# Editing a minibinder against a DUF72 protein

The target is a DUF72 domain-containing protein from Verrucomicrobiae bacterium.

Target sequence: MSRGWRYAVEIRNRNWLHPEYFAMLRQHGVAHVYNHWTRMPPITEQLELLPARECPFIVGRWLLSPGRSLEWAREQFEPFHQLREIDPAAREAMTELIRGAIEEEPRRPAYLYVGNELEGNALHTIADILESVALA

Starting binder: RRRRRRFHFRKFTAKSLRDAILLLSRLSRRFPPKRRFFQDLIPFFKKVVDDDDDDLDVVFFIVEDDDDDDR

Predicted starting complex, target first:
Amino acid sequence: MSRGWRYAVEIRNRNWLHPEYFAMLRQHGVAHVYNHWTRMPPITEQLELLPARECPFIVGRWLLSPGRSLEWAREQFEPFHQLREIDPAAREAMTELIRGAIEEEPRRPAYLYVGNELEGNALHTIADILESVALA
Amino acid sequence: RRRRRRFHFRKFTAKSLRDAILLLSRLSRRFPPKRRFFQDLIPFFKKVVDDDDDDLDVVFFIVEDDDDDDR
């Protein structure tokens, strides 16, 4: 079979980061979505609990700095046309996941999303990260 | 978007235990290779919701393996 489906699950509460849950993901070949989200621990902590090499492929979503509400971010960062506030922990996690995806064998697909609510403009964040990874 | 890949994402969201159970039943039928995975999640979700009294907030992503630009 030359075609198939890749499955990933994003949980949005830290209480779900449990060994039993991760065992179900591994057993069934399902990826954990590493997410930077108000109710989740930092992605670096998620990586300590489930290293990226244990996922069949990489999914990362940087949505909102921990502890912030979407309402606050929209009010402060609207109209999302420039970087407003840098999140160094988010950027460190982005770099780690990108480098892991590039450097690990066998290579696995990586699906990475950055939201405008994170730093004010997702395209600028992505550009900064790609430049940083290329220079290293 | 700066993902640099073309693929078809299907995104399914549930924000309550009742909605998640209904969604998992549908996903089990629509995506047979992971039927057991979706069915095994039901009792796990019930345990977690009971313990924390949190609103369930979960997203399922299903992506086609074939990353074909000509689709």

All structures here are predicted, and every change in binding is a computational model's judgment of those structures, not a measurement.

## Step 1: V58F

What happens when V58F puts an aromatic ring on the binder's second strand?

Predicted affinity decreases. V58 only grazes the target's V9, E10 and I11, and the larger F58 merely brushes E10 and I11. Elsewhere, binder F61 gains contact with target E10, while binder K34 stops resting against target H28. The extra bulk apparently finds no pocket to fill, and the starting binder remains the working design.

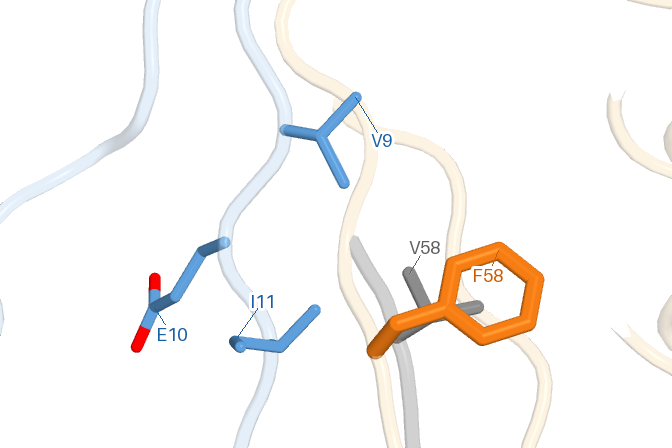
V58F is shown with the old side chain in gray, the new one in orange, and target V9, E10 and I11 in blue. Dashes in these pictures mark polar contacts in a single prediction; a bond that most other predictions lack is treated as absent in the text.

## Step 2: R3I/F37Y

How does the binder fare with R3I/F37Y, which alters its N-terminal loop and second helix?

Predicted affinity is far lower, and the variant cannot be placed reliably on the target. Binder R3 has no lasting contact to lose, but F37 nestles among the target's V9, L25, H28 and V30. A tyrosine hydroxyl may be costly to bury in that largely nonpolar patch, though the pairing prevents blaming either edit alone. Both are dropped.

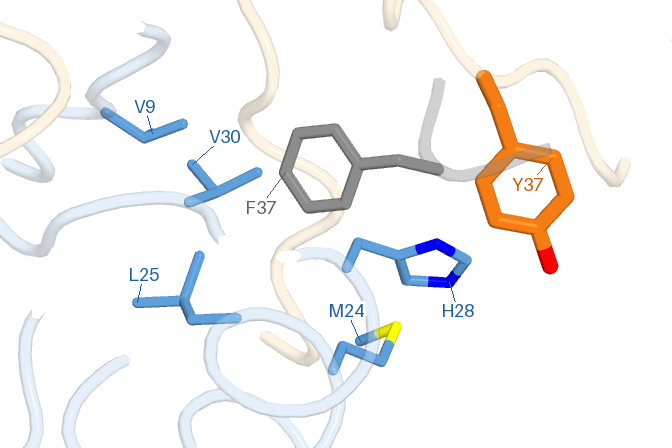
F37Y is laid onto the earlier pose, beside target V9, M24, L25, H28 and V30.

## Step 3: L41Y/D57R

What follows from L41Y/D57R, in the second helix and the loop before the second strand?

The pair is predicted to impair binding severely, leaving no trustworthy pose. In the working design, L41 lies against target M24, while D57 touches target R12 and shares a backbone hydrogen bond with it. Tyrosine could crowd the methionine, and arginine could repel R12. Either or both may matter, and neither is kept.

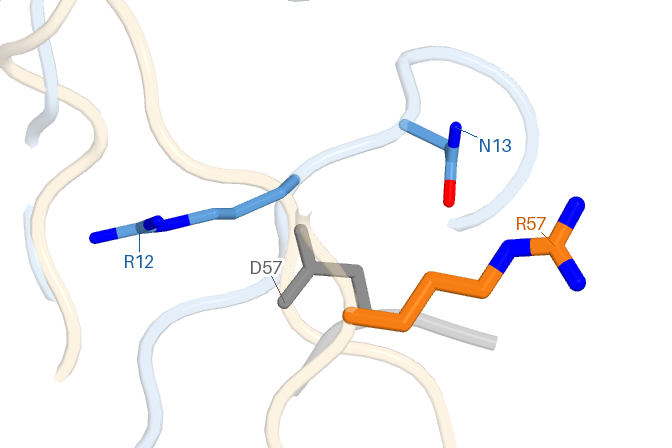
D57R is overlaid on the earlier pose, near target R12 and N13.

## Step 4: R10K

Does R10K, an exchange of positive side chains in the first strand, shift the prediction?

Predicted affinity stays about the same. Binder R10 has no steady partner, whereas K10 reaches target W5. Binder F61 also meets target E10, but binder K11 comes near the like-charged target R12, and binder K34 loses its packing against target H28. These small changes may offset one another. R10 stays.

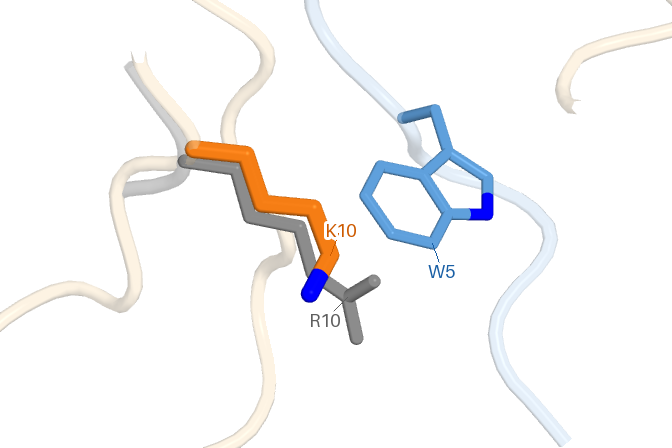
R10K appears with target W5.

## Step 5: R2K

What does the same exchange do near the N-terminus, as R2K?

It leaves predicted binding essentially unchanged. Neither side chain at this loop position holds a contact with the target, and the charge is preserved, so the interface has little to respond to. The edit is not adopted.

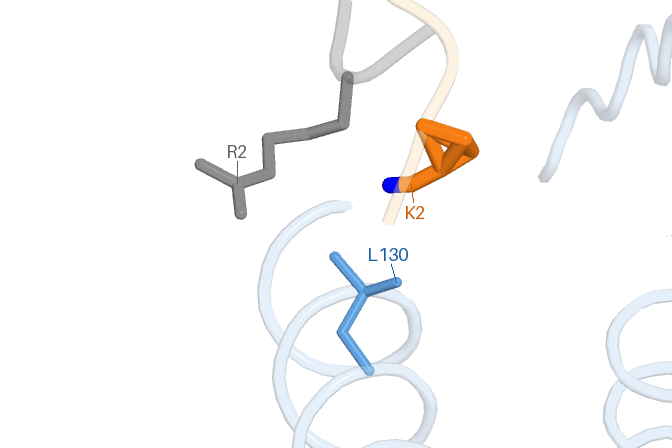
R2K is drawn with target L130, with the old binder laid onto the new pose.

## Step 6: E64P

How does the end of the second strand respond to E64P?

Predicted affinity holds roughly level. Proline leans on target W5 just as glutamate does, suggesting that this contact needs no negative charge. New contacts from binder F44 to target H18 and from binder D65 to target W5 bring no clear benefit. The working design retains E64.

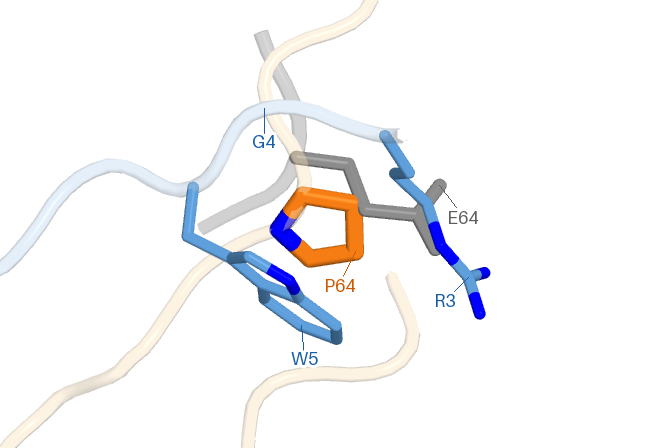
E64P sits beside target R3, G4 and W5.

## Step 7: V59P

What about a proline earlier in that strand, V59P?

Predicted affinity decreases sharply, and no dependable pose emerges. The backbone of binder V59 hydrogen-bonds to that of target E10, as part of a pairing between the two strands. Proline lacks an amide hydrogen and restricts backbone shape, so it probably disrupts this pairing. Binder position 64 makes no such bond, which may explain its tolerance. The edit is discarded.

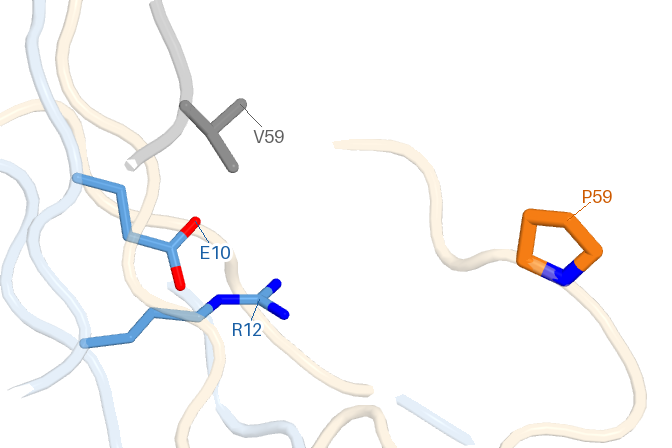
V59P is placed on the earlier pose, with target E10 and R12.

## Step 8: K34Q/D57Q

What comes of neutralizing two charged loop residues with K34Q/D57Q?

The edits are predicted to diminish binding. Binder Q34 still touches target Y7 and hydrogen-bonds to the backbone of H28, but gives up lysine's packing against H28 and V30. Binder Q57 preserves the backbone bond and packing with target R12, although it lacks a charge to complement that arginine. The hydrogen bond from binder D52 to target N15 also disappears. The cost cannot be assigned to one edit, and both are set aside.

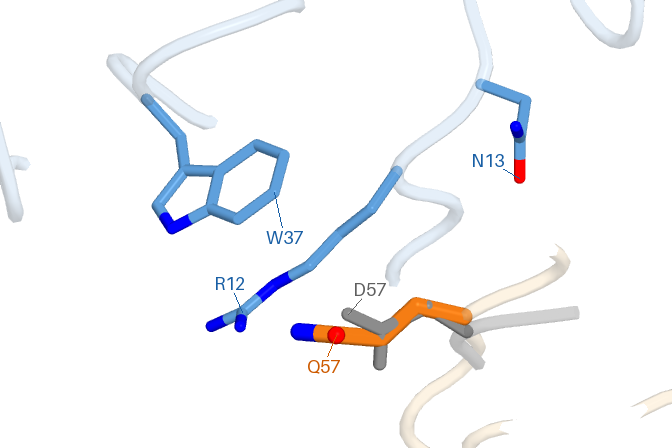
D57Q is shown among target R12, N13 and W37.

## Step 9: R5Q/L41V

Where does R5Q/L41V, in the N-terminal loop and second helix, take the design?

Predicted affinity is much lower, with no convincing placement on the target. Binder R5 has no regular partner, whereas L41 contacts target M24. Valine is shorter and less suited to helices, so it could weaken both the contact and the helix. Together with step 3, this hints that leucine fits particularly well, though neither step isolates it. The working design stands.

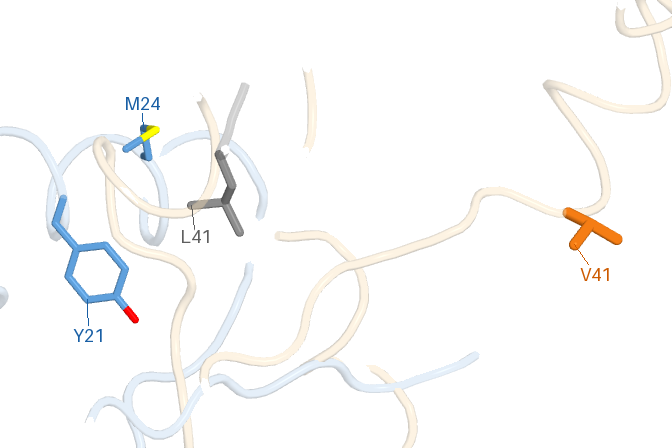
L41V is superimposed on the earlier pose, next to target Y21 and M24.

## Step 10: D65E

What is the effect of D65E, which lengthens an acidic side chain just past the second strand?

Predicted affinity increases, although the contacts do not explain why. Binder D65 has a salt bridge with target R6 and a backbone hydrogen bond with G4, while E65 only skims the target's G4, R6 and Y111 in this structure. Binder V49 gains contact with target W16, and binder D52 loses its hydrogen bond to target N15. D65E enters the working design.

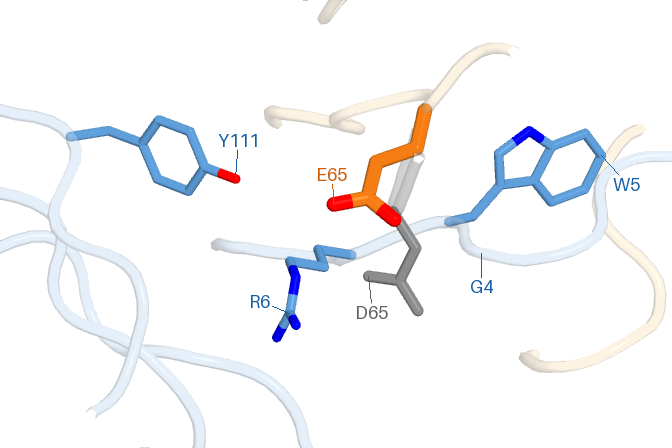
D65E is drawn with target G4, W5, R6 and Y111.

## Step 11: F45S

How does F45S, in the second helix, compare with the updated working design?

It is predicted to impair binding greatly, and the pose becomes uncertain. Binder F45 rests against target W16, and a small polar serine cannot supply the same broad nonpolar surface. Losing that aromatic contact, and perhaps some support for the binder's own fold, is a likely cause. F45 remains.

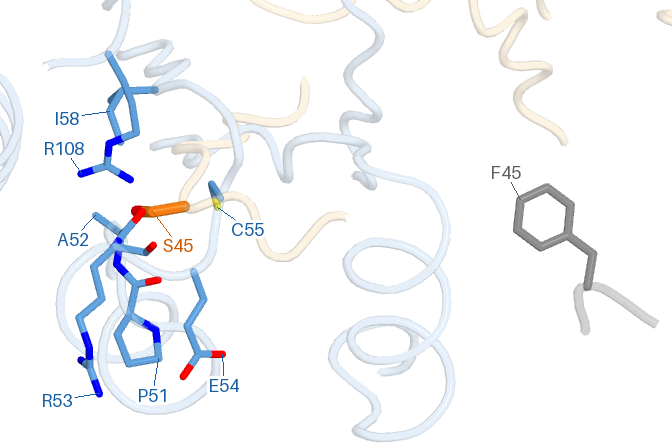
F45S is laid onto the earlier pose, with target P51, A52, R53, E54, C55, I58 and R108 drawn.

## Step 12: T13R/V59S

What results when T13R/V59S changes both the first and second strands?

Predicted affinity is higher. Binder S59 keeps the backbone hydrogen bond to target E10, consistent with this position needing an available backbone more than a valine. Binder T13 has no steady contact, while R13 approaches the like-charged target R12, and binder V49 loses touch with target W16. None of this accounts for the gain, and neither edit can be credited alone. Both are carried forward.

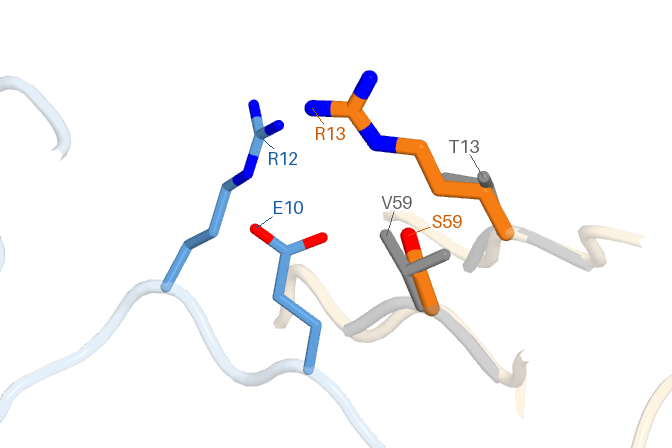
V59S and T13R appear with target E10 and R12.

## Step 13: K34M

What does K34M do in the loop leading into the second helix?

Predicted affinity is lower. Binder K34 lies against target Y7 and V30 and hydrogen-bonds to the backbone of H28, whereas methionine keeps only Y7. Its side chain cannot donate a hydrogen bond, which may contribute. However, the glutamine of step 8 keeps that bond and also loses V30, so lysine's advantage may lie in combining the bond with packing. K34 is retained.

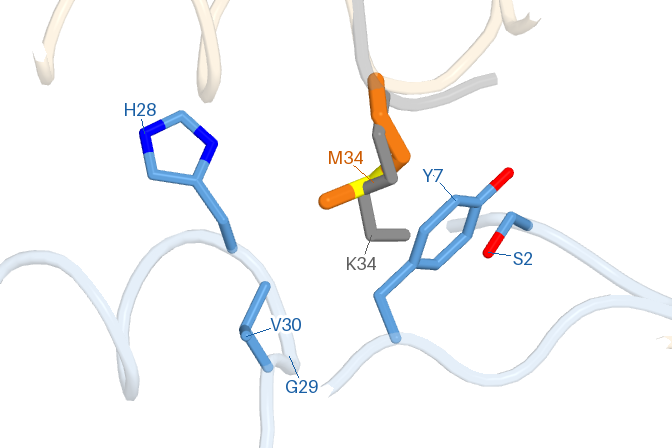
K34M is shown with target S2, Y7, H28, G29 and V30.

## Step 14: E64H

How does the design respond to a ring at the end of the second strand, through E64H?

There is little change in predicted affinity. Histidine maintains the contact with target W5 and adds one with target R3. Meanwhile, two interactions now present in the working design vanish: binder P33 against target W5, and a hydrogen bond from binder E65 to target Y111. The trade appears even, and E64 stays.

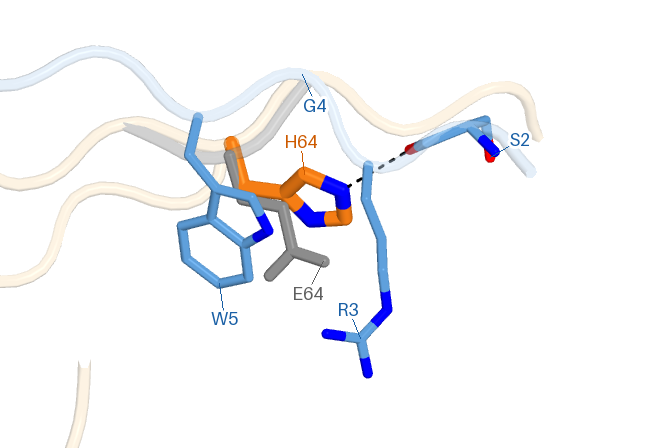
E64H lies alongside target S2, R3, G4 and W5.

## Step 15: V48M

What happens with V48M, at the end of the second helix?

This edit is predicted to boost binding. Binder V48 touches target W16, while M48 reaches both W16 and N15. The longer, flexible side chain plausibly covers more of this surface, and methionine also suits a helix better than valine does. V48M joins the working design.

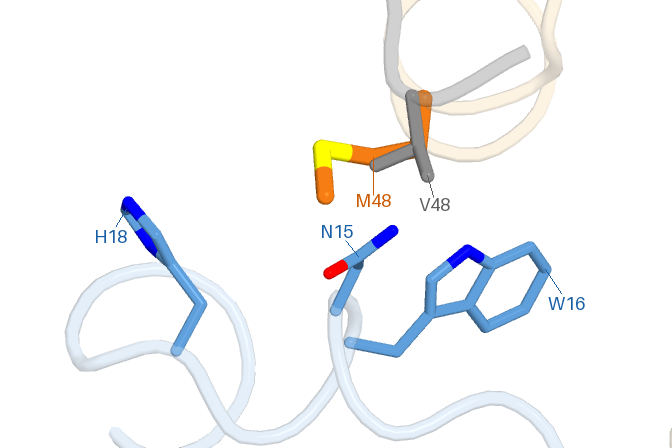
V48M is drawn beside target N15, W16 and H18.

## Step 16: V63I

What does one more carbon do in the second strand, with V63I?

Predicted affinity is about where it was. Like valine, isoleucine forms a backbone hydrogen bond with target R6 and leans on target Y111. Both are branched residues that suit strands, which probably makes them interchangeable here. Binder K11 moves near the like-charged target R12 without evident cost. The edit is not taken up.

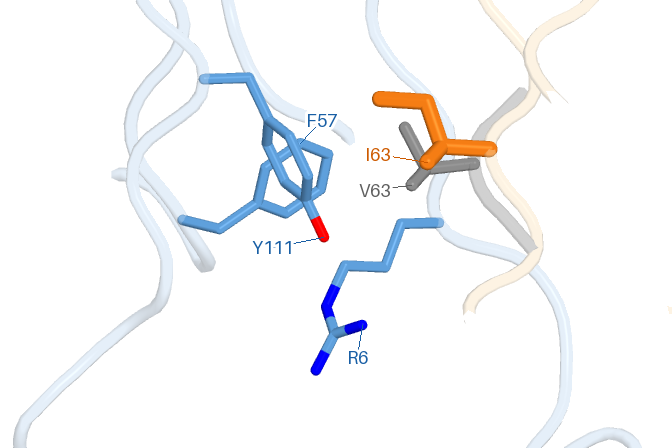
V63I appears with target R6, F57 and Y111.

## What the predictions favor

The best design carries T13R/V48M/V59S/D65E, and its predicted affinity is far higher than that of the starting binder, with a confidently modelled interface.

Final binder: RRRRRRFHFRKFRAKSLRDAILLLSRLSRRFPPKRRFFQDLIPFFKKMVDDDDDDLDVSFFIVEEDDDDDR

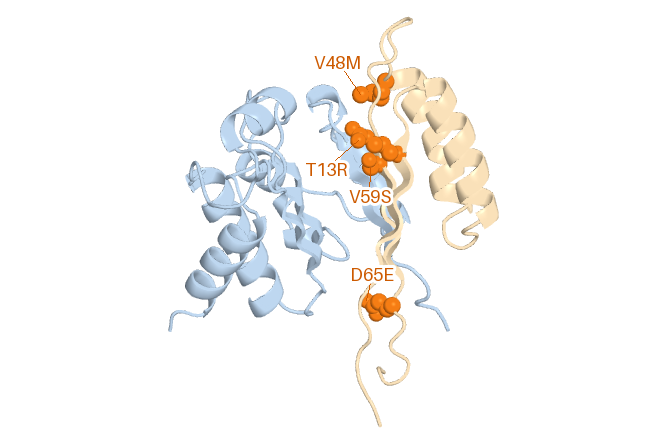
The final complex shows the target in pale blue and the binder in pale orange, with side chains changed from the start as orange spheres.

The predictions favor a binder that pairs a strand with the target's own. The backbones of binder D57, S59, F61 and V63 bond to target R12, E10, A8 and R6, respectively. Nonpolar side chains flank this pairing: binder F60 meets target V9, binder I62 meets target W5 and Y7, and binder F7, F9 and V63 gather at target Y111. Just beyond the strand, glutamate is preferred to aspartate at position 65, and in the final model it forms a salt bridge with target R6 and a hydrogen bond with Y111.

They also favor a hydrophobic helix face. Binder F37, L41 and F44 cover the patch around target M24, while binder F45 and M48 engage target W16, with methionine preferred to valine at 48. At the polar rim, binder K34 and D40 hydrogen-bond to target H28, and binder K47 pairs with target E20.

Binder positions 2, 10, 63 and 64 tolerate the replacements tried. The predictions argue against proline at 59, serine at 45, phenylalanine at 58 and methionine at 34. Replacing F37, L41 or D57 also looks risky, although that evidence comes only from paired edits.